Mutating a minibinder against the NADH dehydrogenase 30 kDa subunit

The target is the putative 30 kDa subunit of NADH dehydrogenase from Thermotogota.

Target sequence: MCMTNSMSDALKTLEVFRPEVEEIDEREVKLSVAPDRVIAVLETLKSLGYSHLSLMTCIDWIEDSQFELVYILFSWKDGGKFIVTTRIDRNNPQFVTVKEIWPVARFYEREIHEFFGVKFSGNEDMKPLFLELWDDKPPLRKDFDPLEYSRRKFPGREYQKDVIDEAKKIFRGEING

Starting binder: GEEFKFFNSLSPQAQRLFFRILTEALYEKLEKGKLDEDEVFDQLLNLFIVIAFKYGPEKPVTKEDFFDLIRYAEKILNQ

Here is the predicted structure of the unmutated complex.
């Protein structure tokens, strides 16, 4: 009832890969997949019409010492979206490139490498897209300390506690902006 | 006034990083049942520092720029 017929049929085809399935809404399904099955799942979904890689990103599960790689696949035919995810070791983060499946992935992988430090085997051109000459911990890792970095690298800029406290209140909706 | 002027002035790459942080937060919320507001805030601060690094001394960022970014994030996460 909730999923499109095309998405339901895709899930039946994918059962052999034993994904953990979470139905988010009628057109959006999350598939958590073991790392060694990800390529096969992505290629299968592409062959079934979910051929547009809309985004590839990374979630830092620091409490579990893992990164989660996220692949968002979309079909223009039914408007359906599969979110394929896998967990990798945060302390030696590496995975295989998918640039041969989607050329655009080489740029998503460069971003993830730049901001999380994940190595993508097969994508050897990992030069920065945004942060040339960055010389510290990848800055979207949850254990990056931005105030320590700012004080060291931008000594003329002031990130005072009262500014940070005010911004937190705005973010929590506790004061009008 | 024009709302969210700083966010709208960001490069497409910086805007993608902003939405990446919010996407991560929403998927974490789905898994854990609640939003960790302190971690999301810290990631937005990380992004702001990254933008400040990218802009350099020729395009100084201000506290008002930071507040603009934070207000937009709050709006998106609370809709």
């Amino acid at each position: 009832m909730c999923m499109t017929n095309s998405m339901s049929d895709a899930l039946k085809t994918l059962e052999v890969f034993r994904p953990e399935v979470e139905e988010i809404d009628e057109r959006e399904v999350k598939l958590s997949v073991a790392p060694d099955r990800v390529i096969a799942v992505l290629e299968t979904l592409k062959s079934l019409g979910y051929s547009h890689l809309s985004l590839m990103t990374c979630i830092d599960w620091i409490e579990d010492s893992q990164f989660e790689l996220v692949y968002i696949l979309f079909s223009w035919k039914d408007g359906g979206k599969f979110i394929v995810t896998t967990r990798i070791d945060r302390n030696n983060p590496q995975f295989v490139t998918v640039k041969e499946i989607w050329p655009v992935a080489r740029f998503y992988e460069r971003e993830i490498h730049e901001f999380f430090g994940v190595k993508f085997s097969g994508n050897e051109d990992m030069k920065p897209l945004f942060l040339e000459l960055w010389d510290d911990k990848p800055p979207l890792r949850k254990d990056f300390d931005p105030l320590e970095y700012s004080r060291r690298k931008f000594p003329g800029r002031e990130y005072q506690k009262d500014v940070i406290d005010e911004a937190k209140k705005i973010f929590r909706g506790e004061i009008n902006g | 006034g024009e709302e969210f002027k700083f966010f709208n002035s960001l490069s497409p790459q910086a805007q993608r990083l902003f939405f990446r942080i919010l996407t991560e937060a929403l998927y974490e919320k789905l898994e854990k049942g609640k939003l960790d507001e302190d971690e999301v805030f810290d990631q937005l601060l990380n992004l702001f520092i990254v933008i400040a690094f990218k802009y350099g001394p020729e395009k100084p960022v201000t506290k008002e720029d930071f507040f603009d970014l934070i207000r937009y994030a709050e709006k998106i996460l609370n809709q």

All structures and binding changes here are computed predictions, not lab measurements.

The first mutant is E74K, in binder helix 4, where the glutamate rests against target F171. It is a better predicted binder and becomes the incumbent. The lysine still touches F171 and also hydrogen bonds to its backbone, which probably helps: an amino group can donate to a carbonyl, while a carboxylate cannot.

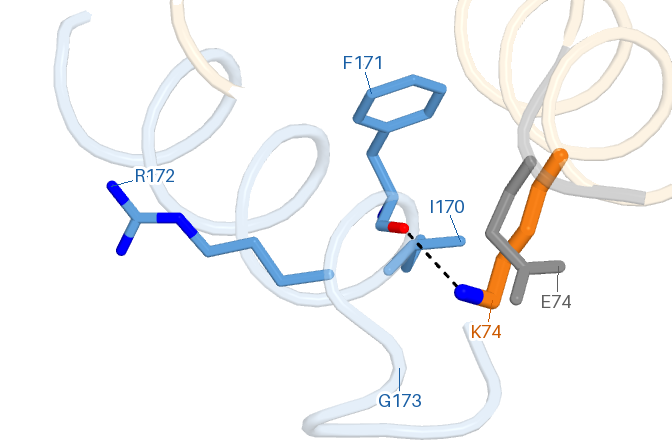
E74K with target I170, F171, R172 and G173, showing the old side chain in gray, the new one in orange and target residues in blue. Dashes in these pictures mark polar contacts in a single prediction; the description keeps to bonds found in a majority of the models.

F41Y adds a hydroxyl to a helix 3 ring that sits among target I164, A167, K168 and F171. The mutation is computed to be unfavorable and is dropped. Tyrosine keeps those neighbors and even hydrogen bonds to the I164 backbone, so the contacts don't explain the loss. Room may be limited here.

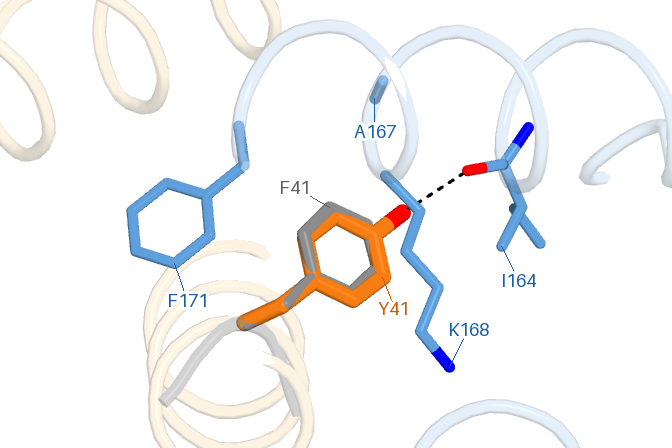
F41Y among target I164, A167, K168 and F171.

In helix 2, R16L replaces an arginine that forms a salt bridge with target E111. This mutant is a far poorer predicted binder, and R16 stays. The complex can no longer be modelled reliably, so leucine's contacts are unknown, but the charge pair likely helps anchor the helix.

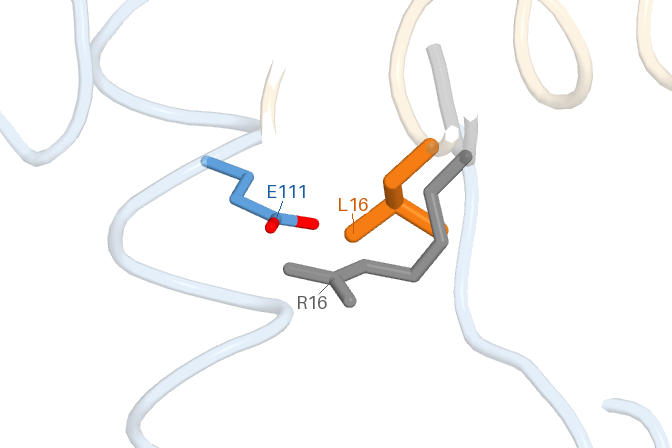
R16L beside target E111.

I70V trims a methyl group from a helix 4 residue touching target I170 and F171. The change is computed to be favorable and joins the incumbent. Valine has the same partners, leaving no clear explanation in the contacts.

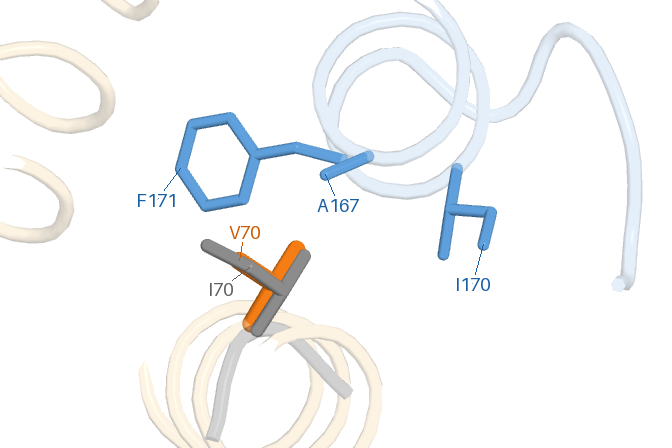
I70V with target A167, I170 and F171.

Binder K32, in helix 2, lies against target W61 and pairs with target E63, though it is also near the positive target K142. K32W is computed to be strongly unfavorable and is discarded. Tryptophan still meets W61 but cannot bridge to E63, and binder E31 loses its salt bridge with target R87. The bulky ring may be upsetting the local charge network.

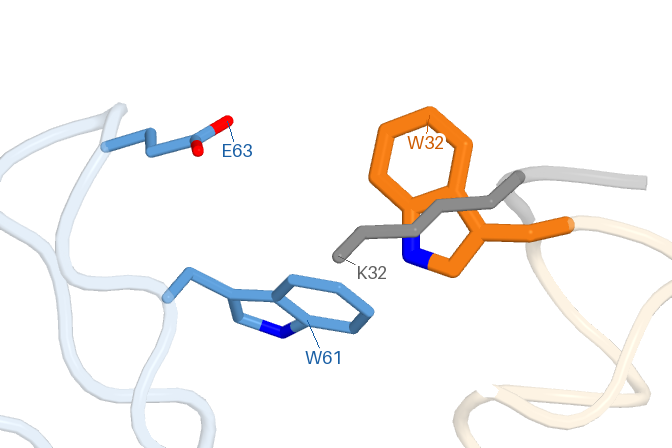
K32W with target W61 and E63.

F67Y alters a helix 4 ring that lies across target V163, E166, A167 and I170. Predicted binding is about the same, so the incumbent stands. Tyrosine covers the same residues, and its hydroxyl apparently finds nothing useful to do.

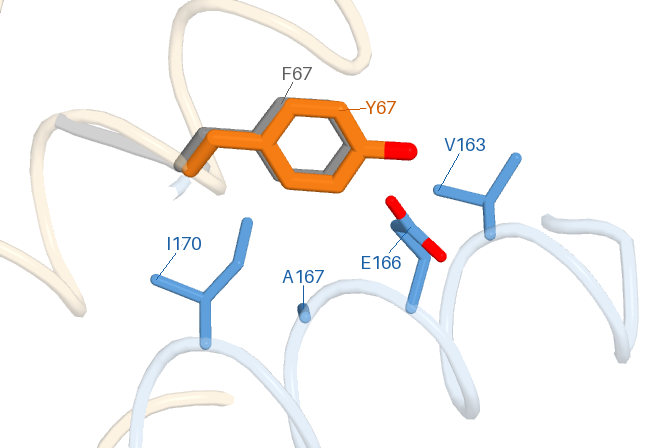
F67Y against target V163, E166, A167 and I170.

On the same helix, K63T swaps out a lysine in contact with target V163. It is computed to be neutral and is not kept. Threonine also reaches V163, suggesting that this contact needs neither length nor charge.

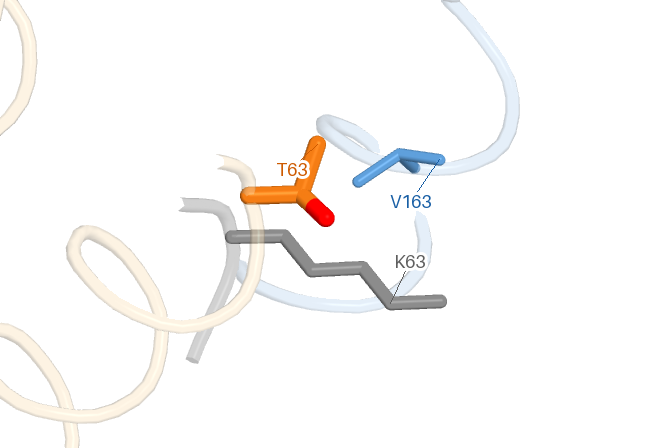
K63T beside target V163.

F53V/V70I shrinks a helix 3 ring that meets target L131 and W134, and restores isoleucine next to target I170 and F171. The result is a poorer predicted binder, and neither mutation is carried forward. Binder I70 keeps valine's partners, while V53 instead contacts target Y149, S150, K153 and F154. Leaving the hydrophobic L131 and W134 patch could be costly, but V70I also undoes an earlier gain, so F53V cannot be judged separately.

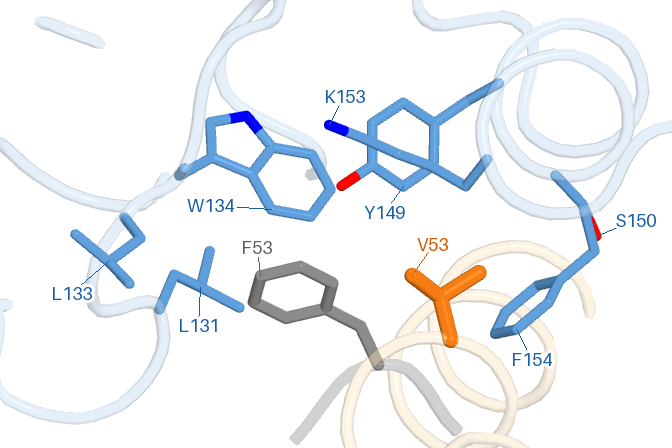
F53V with target L131, L133, W134, Y149, S150, K153 and F154.

E24N puts a shorter, neutral side chain in helix 2, where glutamate leans on target I59. This gives a better predicted binder and a new incumbent. Asparagine retains I59 and adds hydrogen bonds to target T57 and the backbone of target C58. An amide both donates and accepts hydrogen bonds, which plausibly suits this strand better than an acid does.

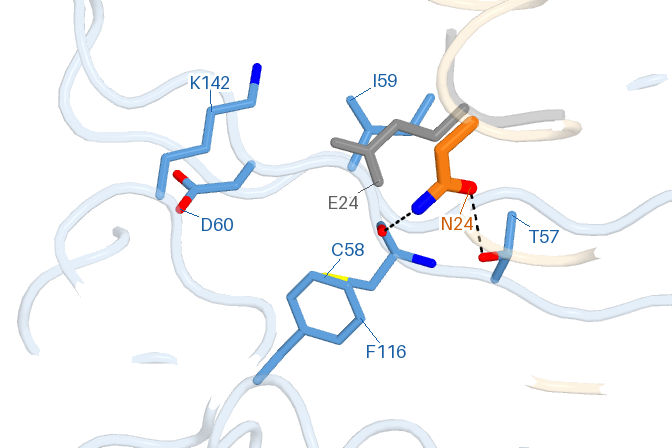
E24N with target T57, C58, I59, D60, F116 and K142.

Binder V50, in helix 3, nestles among target F130, L131, W134 and P139. V50S makes a much poorer predicted binder, so valine remains. Serine touches only F130, and binder F53 loses its hold on L131 and W134. A small polar group probably leaves this greasy pocket underfilled and pays a price for shedding water.

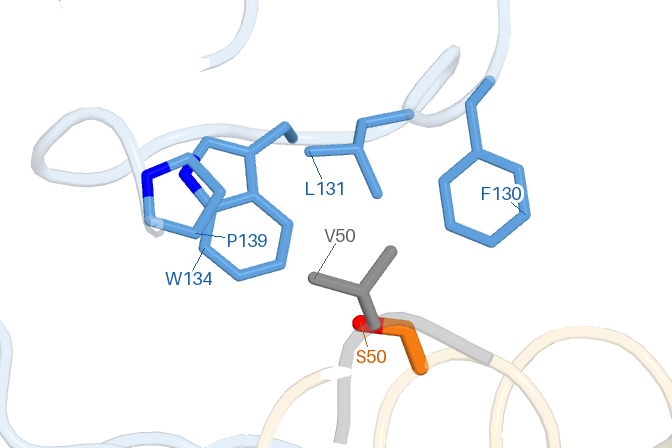
V50S among target F130, L131, W134 and P139.

F41V returns to the binder ring that contacts target I164, A167, K168 and F171. It is computed to be favorable and is adopted. Valine gives up I164 but keeps the others, while binder L35 now reaches F171 and binder E37 reaches target R172. Some contacts go too, including the salt bridge from binder E39 to target K142. Taken with F41Y, this suggests that less bulk lets the binder settle more comfortably against the target helix.

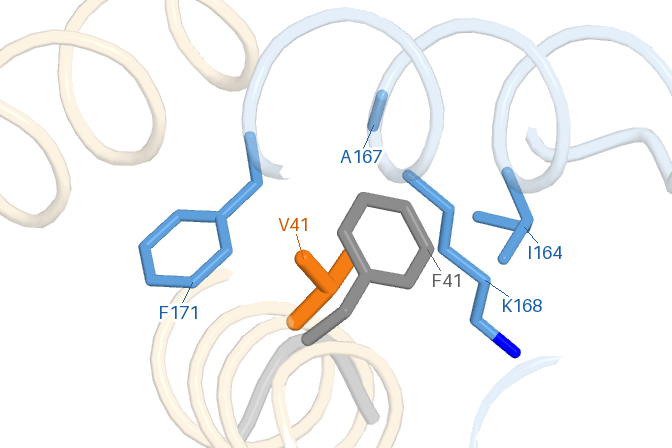
F41V with target I164, A167, K168 and F171.

F67M substitutes a flexible chain for the binder ring spanning target V163, E166, A167 and I170. Predicted binding hardly moves, and F67 is retained. Methionine misses I170, while binder K63 gains a salt bridge with E166, so losses and gains may cancel. Like F67Y, this points to a position that accepts various large, mostly nonpolar side chains.

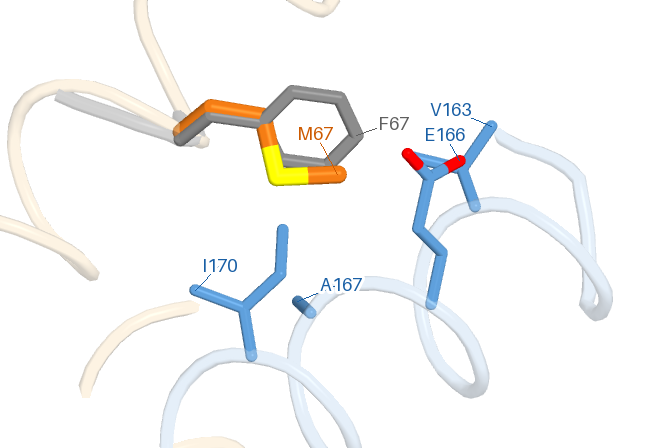
F67M against target V163, E166, A167 and I170.

E37R reverses the charge of a helix 3 residue touching target F171 and R172. It is an equally good predicted binder, or close to it, and the incumbent is unchanged. Arginine keeps both contacts. The glutamate has no salt bridge with R172 to lose, which may be why the sign of the charge matters little.

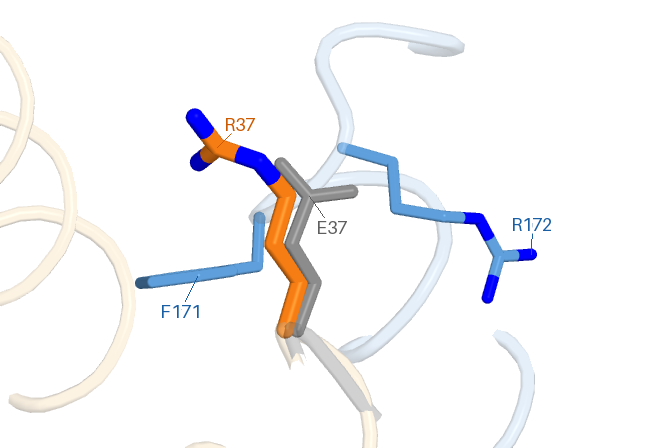
E37R beside target F171 and R172.

L45F/K74V changes a helix 3 leucine that contacts target P146 and I164, along with the helix 4 lysine on target F171. Together they are computed to be favorable, and both enter the incumbent. Phenylalanine keeps leucine's partners and adds target L147 and Y159, while valine touches target F171, E174 and I175. The backbone of binder V61 also gains a hydrogen bond to Y159. Broader nonpolar packing is a reasonable explanation, but either mutation or both could be responsible.

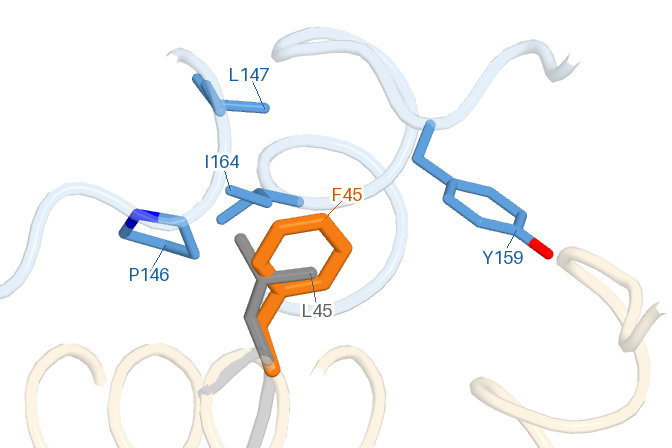
L45F among target P146, L147, Y159 and I164.

Y27L replaces a helix 2 tyrosine that hydrogen bonds to target E28 and rests on target I72 and I83. The computed effect is negligible, so tyrosine stays. Leucine loses the hydrogen bond and sits on target I59, V70 and I83, seemingly an even trade on these hydrophobic strands.

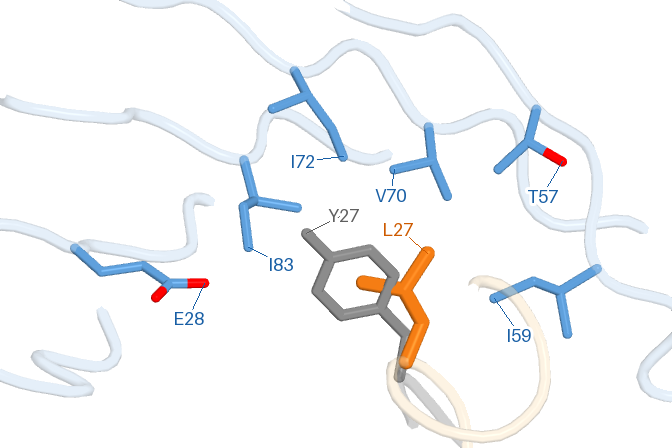
Y27L with target E28, T57, I59, V70, I72 and I83.

The best design overall carries E24N/F41V/L45F/I70V/E74V relative to the start. It is a far better predicted binder than the starting sequence, and its interface is modelled with confidence.

Final binder: GEEFKFFNSLSPQAQRLFFRILTNALYEKLEKGKLDEDEVVDQLFNLFIVIAFKYGPEKPVTKEDFFDLVRYAVKILNQ

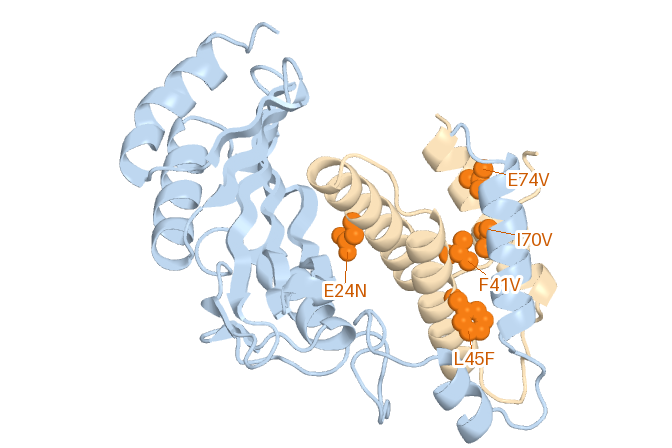
The final complex, with the target in pale blue, the binder in pale orange and side chains that differ from the start as orange spheres.

On binder helix 2, the predictions favor well-matched polar groups: arginine at 16 for target E111, which binder R20 also engages, and asparagine at 24 for target T57 and C58. Lysine is much preferred to tryptophan at 32, although its salt bridge is absent from the final model.

On helix 3, they favor hydrophobic side chains sized to their sites. Binder V50 and F53 cover the patch around target L131 and W134, and a compact valine at 41 suits the target helix bearing A167 and F171. Valine at 70, in helix 4, meets that same F171. Binder F45 and V74 are supported only as a pair, while positions 27, 37, 63 and 67 tolerate the substitutions tried.

For predicted binding, the main things to avoid are trading the binder's R16 for leucine, placing tryptophan at 32 and putting a small polar residue at 50. Aromatic bulk at 41 and the F53V/V70I combination carry smaller penalties.